# An antibody Fv against a Spirosoma LytTR domain

The surface covered by this antibody Fv consisted mainly of β-strands and their connecting loops, on a LytTR family transcriptional regulator DNA-binding domain-containing protein from Spirosoma. It presented aliphatic and aromatic side chains interspersed with polar and charged ones.

Target sequence: MNNTQLRKWTVNTFDPQNVLYLIGDVNYSYVHLRNGEVVLSARTLKWFAHLWPSFVRVHKHALVNLDYVQHIRLAPNLRAPSYLIMQNKTSLPISRRRVVSVVEQLDQLGSPTSQSSFHSSQSGMHRTGL

Starting design: VH: QVQLQESGPGLVKPSETLSLTCTVSGFTVSSYFWHWVRQAPGKGLEWLGVILSGITTYYNTPFTSRLTISVDTSKNQFSLKLSSVTAADTAVYYCARITYDGSDHWGQGTLVTVSS VL: EIVLTQSPDFQSVTPKEKVTITCRASQSVSDRLHWYQQKPDQSPKLLIKHASTLESGIPSRFSGSGSGTDFTLTINSLEAEDAATYYCQQLLTLVKTFGQGTKLEIK

Predicted complex (target, then binder):
């Protein structure tokens, strides 16, 4: 590849250390940066998940850098959603089927989660008061 | 096919709240980004804000203190509320889905006049 | 905030002429730029996406070019129905900023 072809293939590149989370719009992604900027990418959440395997898909619309999670707020019952609270205070919903996996991955990081008793092999994800 | 239709009062008194609803057909309102855009008479297009239900809402900077965009999934609608209006808020208001791939959908627009 | 500045604000043109409208962004938007046509009392209609890609159903006399900060909409051999206001829009960010518009009238 010559320099011209390389520059044509160098699309918007992001330093993953500056990315809080991505929000998907069908086949496109909005990259939410630590500085508060939001930038459109022509790449899917799936593409970014392969590029940055440490990011976690928490919802069909959301791919999250777990390094910037402040805590997790687990649902009080089976009908209510669980949320990740990001360090910038943004609340991101977690798909019901992904809650256990997300809790386990946060615990592996030694994350400062507000609860750890909901991530095990038990069927219940409910927790009062948090 | 996909259609967006604005509805709401055409006349609003100064200092009151402008309230509009966009009814969406052909798409599930909770699955996509939805936009509000306005155009004062004889002026250009002004982007107001966007919502993805339950995930994110973002407003153009001049409107952050006055604008609320919300979704009613049971009626497949999204709405705009603009508080403390003045004559400067007189405009045609459009609801829209604006996409990078060009699959845009726009309502027909509704004129809202702010007058005593 | 990304500001888009169009030129000219207004142009009166003769049918069959070539018309060129420019859009300058205050910072690079890559190819994340669309062109819209708006006729009186109508909603905007997409003409050009990704700076240069003609939308389906749009006549081939319309074309777009540019990348980064400088963009051009060209109408080759203007038709009477092309009398409208034209807007550029950036889509790089969540805020979908529009240019101030360029009004074309046919003599």
């Amino acid at each position: 590849m010559n320099n011209t072809q390389l520059r044509k293939w160098t699309v918007n590149t992001f330093d993953p250390q500056n990315v809080l989370y991505l929000i998907g719009d069908v086949n496109y992604s909005y990259v939410h940066l630590r500085n508060g900027e939001v930038v459109l990418s022509a790449r899917t959440l799936k593409w970014f998940a392969h590029l940055w395997p440490s990011f976690v898909r928490v919802h069909k619309h959301a791919l999250v850098n777990l390094d910037y999670v402040q805590h997790i707020r687990l649902a009080p019952n089976l009908r209510a959603p669980s949320y990740l609270i990001m360090q910038n205070k943004t609340s991101l919903p977690i798909s019901r089927r992904r809650v256990v996996s997300v809790v386990e991955q946060l615990d592996q990081l030694g994350s400062p989660t507000s609860q750890s008793s909901f991530h095990s092999s038990q069927s219940g994800m409910h927790r009062t008061g948090l | 096919q996909v259609q967006l239709q604005e509805s709401g009062p055409g006349l609003v008194k100064p200092s009151e709240t402008l309230s509009l609803t966009c009814t969406v057909s052909g798409f599930t309102v909770s699955s996509y980004f939805w936009h509000w855009v306005r155009q004062a008479p004889g002026k250009g297009l002004e982007w107001l804000g966007v919502i993805l239900s339950g995930i994110t809402t973002y407003y153009n900077t001049p409107f952050t203190s006055r604008l609320t965009i919300s979704v009613d999934t049971s009626k497949n609608q999204f709405s705009l509320k603009l508080s403390s209006v003045t004559a400067a808020d007189t405009a045609v208001y459009y609801c829209a889905r604006i996409t990078y791939d060009g699959s845009d959908h726009w309502g027909q627009g509704t004129l809202v006049t702010v007058s005593s | 905030e990304i500001v888009l500045t169009q030129s000219p604000d207004f142009q009166s043109v003769t049918p069959k002429e070539k018309v060129t409208i420019t859009c300058r962004a205050s910072q690079s938007v890559s190819d994340r730029l669309h062109w819209y046509q708006q006729k009186p009392d109508q909603s905007p209609k997409l003409l050009i996406k990704h700076a240069s890609t003609l939308e389906s159903g749009i006549p081939s006399r319309f074309s777009g070019s540019g990348s980064g900060t400088d963009f051009t909409l060209t109408i080759n051999s203007l038709e009477a129905e092309d009398a409208a206001t034209y807007y550029c829009q950036q889509l790089l960010t969540l805020v979908k900023t529009f240019g101030q518009g360029t009004k074309l009238e046919i003599k």

Binder residues carry the prefix H: for the heavy chain or L: for the light chain, and unprefixed residues belong to the target. Numbering is sequential along each chain and follows no antibody scheme.

At the outset, the heavy chain covered I23, D25, V26, Y28 and Y30 and reached L40, H61 and P93. The light chain met Y30 and the strand from V38 to L40. Each round made one replacement in the incumbent, the best design up to that point. All structures and all changes in binding were computational predictions, and none was confirmed by measurement.

## Round 1: H:I55A

Relative to the incumbent, H:I55A was predicted to disfavor complex formation strongly. The isoleucine, in CDR-H2, had rested against I23 and P93, whereas the alanine variant could not be placed reliably on the target. Shortening a branched side chain to a methyl group probably removed important cover from this nonpolar patch. The starting design remained the incumbent.

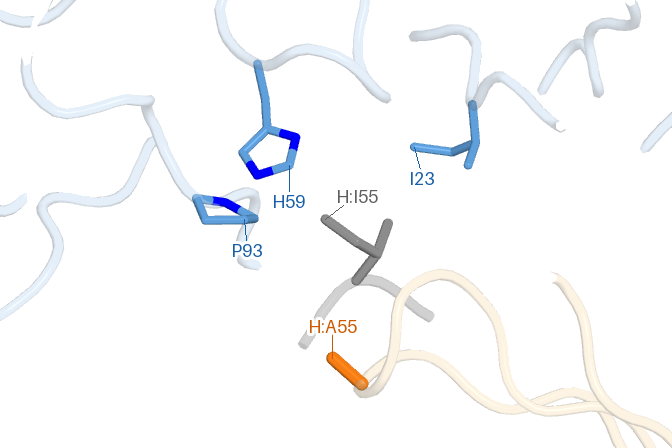
H:I55A, laid onto the earlier design's pose near I23, H59 and P93, with the old side chain gray, the new one orange and target residues blue. The close-ups each come from a single predicted structure, whose polar contacts are dashed; the text follows the consensus of the predictions, so the two can differ.

## Round 2: H:S31D

With H:S31D in place, modelled binding was stronger than for the incumbent. The serine in CDR-H1 had only grazed K60 and H61, while the aspartate formed a salt bridge with K60. A little more reach and a negative charge appeared to turn mere proximity to the lysine into a useful interaction. The replacement was carried forward.

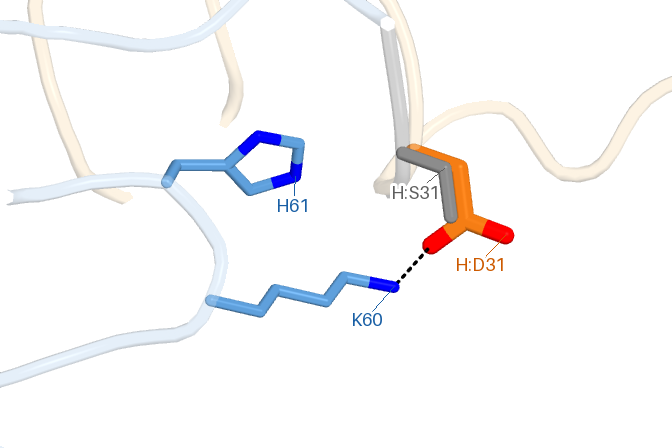
H:S31D beside target residues K60 and H61.

## Round 3: H:F33H

The affinity of the H:F33H variant was estimated to be far below the incumbent's. This CDR-H1 phenylalanine had lain against I23, D25 and Y30, and with histidine no dependable binding geometry emerged. Histidine retains a flat ring, but its nitrogens are costly to bury without hydrogen-bond partners, which may have made it a poor neighbor for I23 and Y30. The phenylalanine stayed.

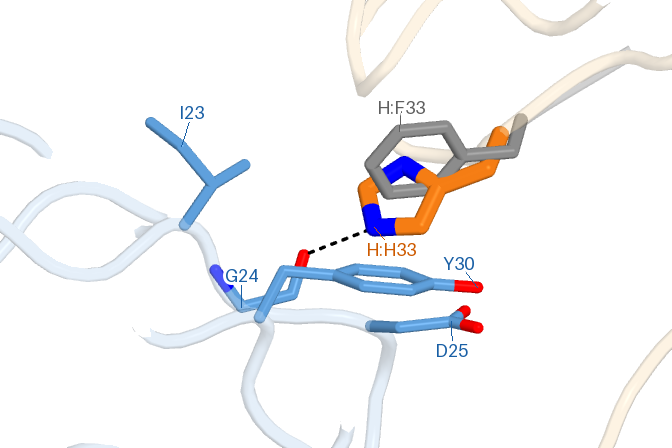
H:F33H among target residues I23, G24, D25 and Y30.

## Round 4: H:D31H

Once H:D31H was introduced, the binder was expected to hold the target much more loosely. The incumbent's aspartate had paired with K60, but the histidine variant gave no trustworthy model of the complex. A larger, mostly neutral ring was presumably a poor substitute for a carboxylate next to lysine. The aspartate was retained.

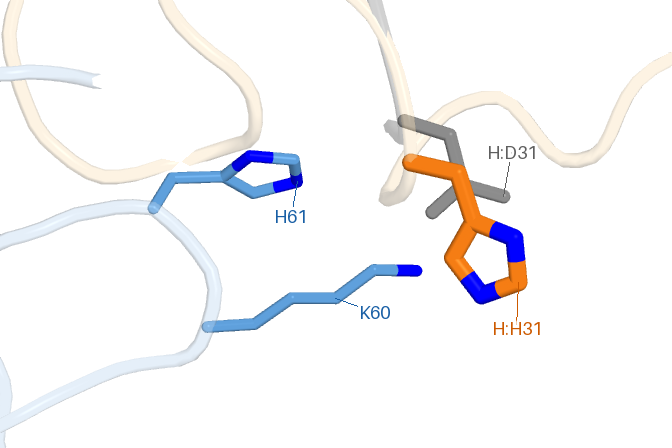
H:D31H with target residues K60 and H61.

## Round 5: L:K96F

With L:K96F, predicted binding improved greatly. The lysine in CDR-L3 had hydrogen-bonded to Y30, whereas the phenylalanine packed against both Y30 and L40. An aromatic ring plausibly suited these neighbors better than a charged group that had to shed water to approach them.

The binder also shifted on the target. H:S30 gained a backbone hydrogen bond to H61, and H:D31 gained both packing and a backbone-to-backbone hydrogen bond with V26. Meanwhile, H:Y100 lost its packing against L40, as did L:L92 against V39. Part of the benefit may therefore have come from the rearrangement. This variant became the incumbent.

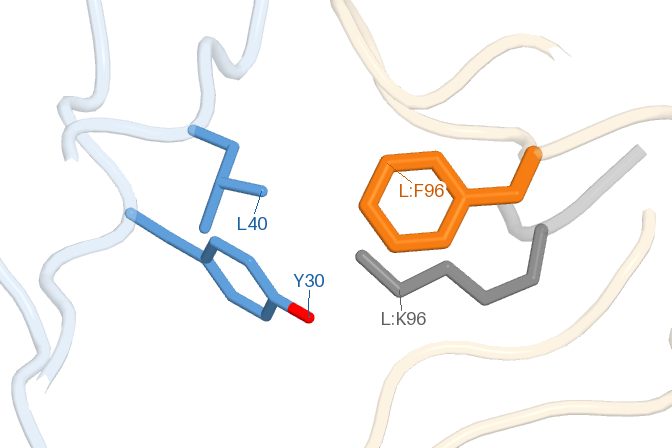
L:K96F next to target residues Y30 and L40.

## Round 6: L:T93K

Compared with the incumbent, L:T93K was computed to favor complex formation. The threonine in CDR-L3 had touched V39. Lysine preserved that contact and also lay against E37, forming a salt bridge with it. Its long hydrocarbon stem and charged tip seemed well matched to a strand displaying valine and glutamate side by side. Although H:D31 lost its packing against V26, the replacement was kept.

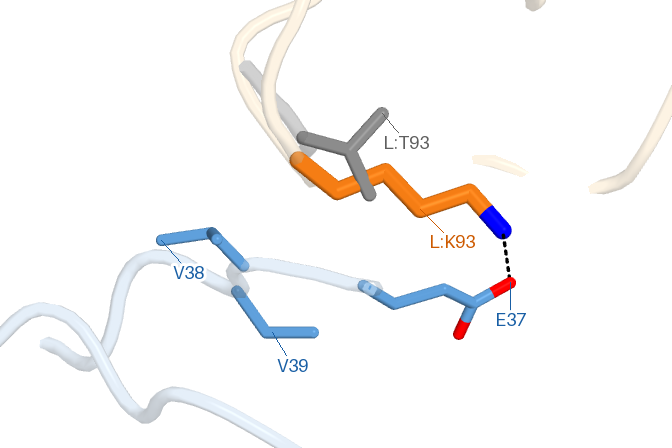
L:T93K alongside target residues E37, V38 and V39.

## Round 7: H:D31F

With H:D31F in place, predicted binding was far weaker than for the incumbent. By then the aspartate had a salt bridge with K60, a hydrogen bond and packing with H61, and a main-chain hydrogen bond with V26. The phenylalanine variant found no convincing placement. Together with the histidine result, this suggested that the site preferred a compact acidic group to a bulky ring. The incumbent was unchanged.

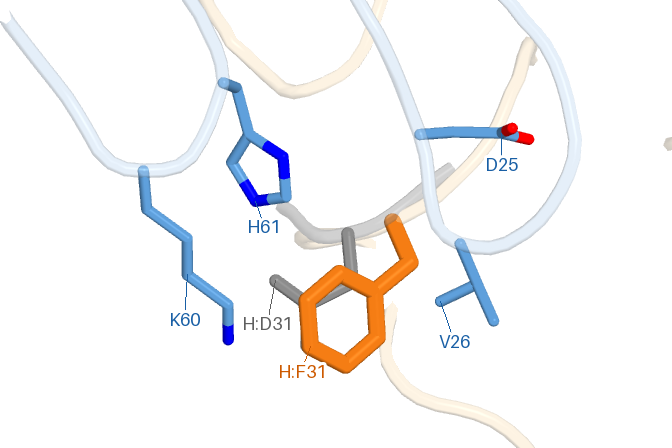
H:D31F, laid onto the earlier design's pose, with target residues D25, V26, K60 and H61.

## Round 8: H:F33V

The estimated affinity of the H:F33V variant was close to the incumbent's. Phenylalanine had contacted I23, G24, D25, Y28 and Y30, whereas valine reached only D25 and Y30, and H:T99 also lost contact with Y28. The reduced packing carried no evident cost. Since valine was tolerated and histidine was not, nonpolar character may have mattered more than a ring, although the two were tried in different incumbents. The valine was not carried forward.

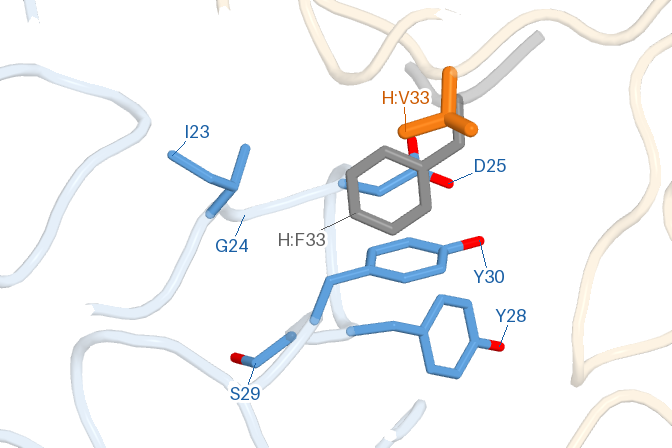
H:F33V with target residues I23, G24, D25, Y28, S29 and Y30.

## Round 9: H:D101A

Once it carried H:D101A, the binder was predicted to bind much more loosely. The aspartate in CDR-H3 had formed a salt bridge with R7 and engaged Y28 through packing and hydrogen bonds. Alanine preserved only the backbone hydrogen bond to Y28. The penalty most likely reflected the missing carboxylate, which had served both the arginine and the tyrosine. The aspartate remained.

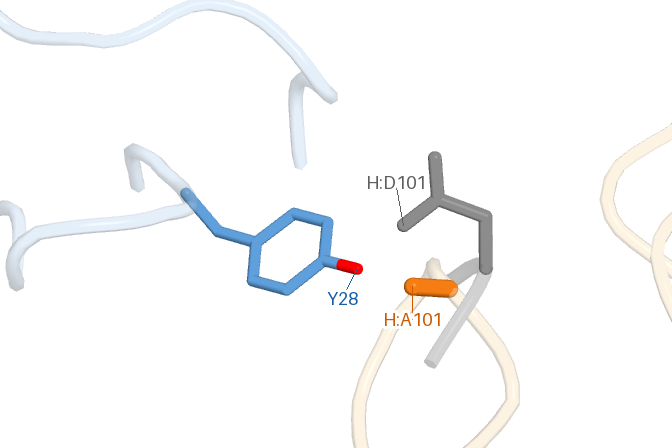
H:D101A near target residue Y28, with the old binder laid onto the new pose.

## Round 10: H:H35D

With H:H35D, computed binding weakened. The histidine in CDR-H1 had made only marginal contact with Y30, and the aspartate had no persistent target partner. Elsewhere, new packing appeared between H:L52 and G24, H:T56 and I23, and H:Y100 and L40, but H:D101 lost its hydrogen bonds and packing with Y28. The added charge may thus have acted indirectly, by unsettling CDR-H3. The replacement was dropped.

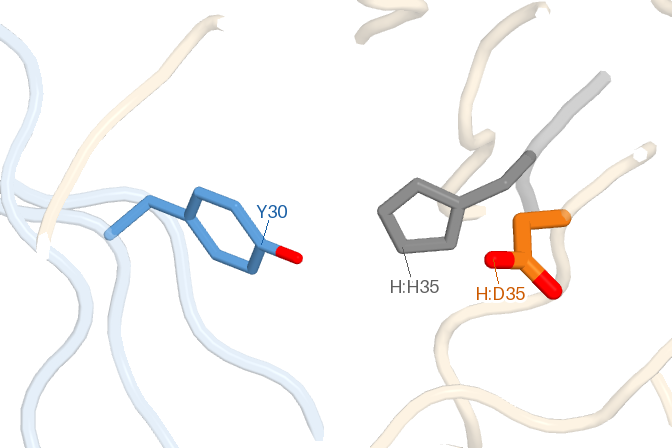
H:H35D and target residue Y30.

## Round 11: L:L94W

Relative to the incumbent, L:L94W was predicted to disfavor complex formation severely. The leucine in CDR-L3 had fitted against Y30 and V38 while its backbone hydrogen-bonded to that of V38. With tryptophan, the binder's position on the target became uncertain. The indole was probably too large for a place where the two backbones approached so closely. Leucine was kept.

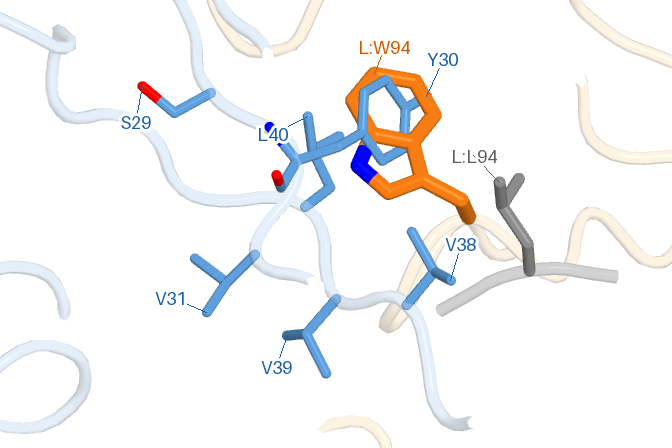
L:L94W, laid onto the earlier design's pose, with target residues S29 to V31 and V38 to L40.

## Round 12: H:S53N

With H:S53N in place, modelled binding was much weaker than for the incumbent. The serine in CDR-H2 had hydrogen-bonded to the backbone of G24 and touched H61. Asparagine kept only the H61 contact. A backbone partner has little freedom to adjust, so the longer amide probably could not reproduce the geometry of the short hydroxyl. The serine stayed.

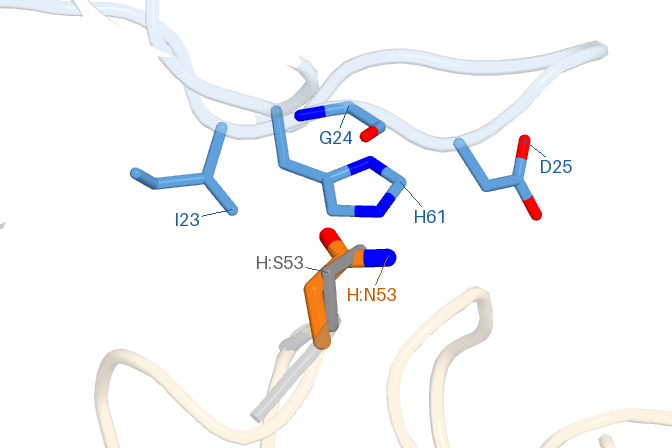
H:S53N among target residues I23, G24, D25 and H61.

## Round 13: L:R32F

The affinity of the L:R32F variant was estimated to be lower than the incumbent's. The arginine in CDR-L1 had hydrogen-bonded to the backbone of L40. Phenylalanine packed against L40 instead, and H:T56 gained contact with I23. The added packing apparently did not repay the loss of a hydrogen-bond donor, and the arginine was retained.

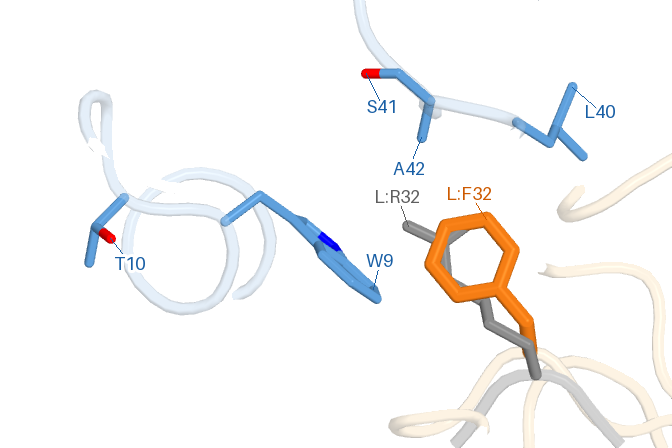
L:R32F with target residues W9, T10, L40, S41 and A42.

## Round 14: H:S30M

Once H:S30M was introduced, the binder was expected to hold the target more loosely. The serine in CDR-H1 had made a backbone hydrogen bond to H61, while methionine made no lasting target contact. Because the lost bond involved the main chain, the larger side chain may have altered how the loop sat, though the contacts alone did not establish this. The replacement was not kept.

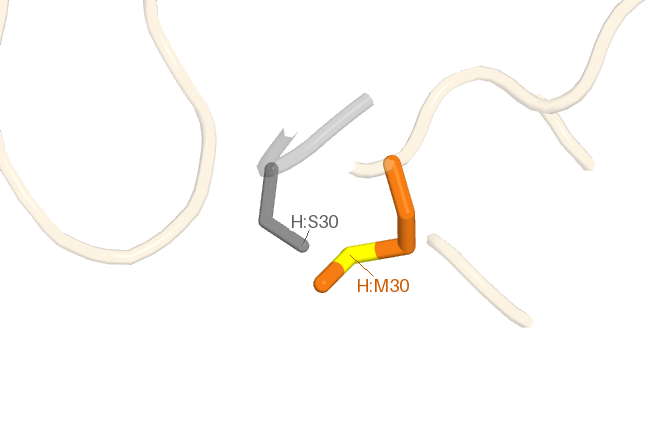
H:S30M, with no target residue close enough to be drawn.

## The resulting design

The best design overall was the incumbent from round 6, which combined H:S31D, L:K96F and L:T93K. It was predicted to bind far better than the starting design, and its interface was modelled with confidence.

Final design: VH: QVQLQESGPGLVKPSETLSLTCTVSGFTVSDYFWHWVRQAPGKGLEWLGVILSGITTYYNTPFTSRLTISVDTSKNQFSLKLSSVTAADTAVYYCARITYDGSDHWGQGTLVTVSS VL: EIVLTQSPDFQSVTPKEKVTITCRASQSVSDRLHWYQQKPDQSPKLLIKHASTLESGIPSRFSGSGSGTDFTLTINSLEAEDAATYYCQQLLKLVFTFGQGTKLEIK

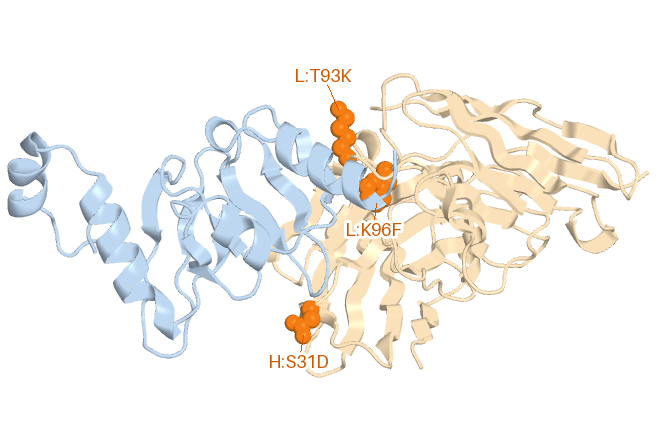
The whole final complex, with the target pale blue, the binder pale orange and the side chains introduced by H:S31D, L:T93K and L:K96F as orange spheres.

## What the target wanted from a binder

The predictions favored nonpolar side chains around Y30: phenylalanine at L:96, leucine at L:94, and either phenylalanine or valine at H:33. Near P93, they preferred the bulk of isoleucine at H:55 to alanine.

Around these contacts, they favored complementary charges, with H:D31 facing K60, H:D101 facing R7 and L:K93 facing E37. They also favored keeping side chains that hydrogen-bonded to the target's backbone, namely H:S53 at G24 and L:R32 at L40.

The changes to avoid, by these predictions, were rings at H:31, polar histidine at H:33, tryptophan at L:94, truncation at H:55 or H:101, and replacements that gave up those backbone bonds. H:S30 and H:H35 were also better retained, since even these lightly engaged residues appeared to help hold the binding loops in place.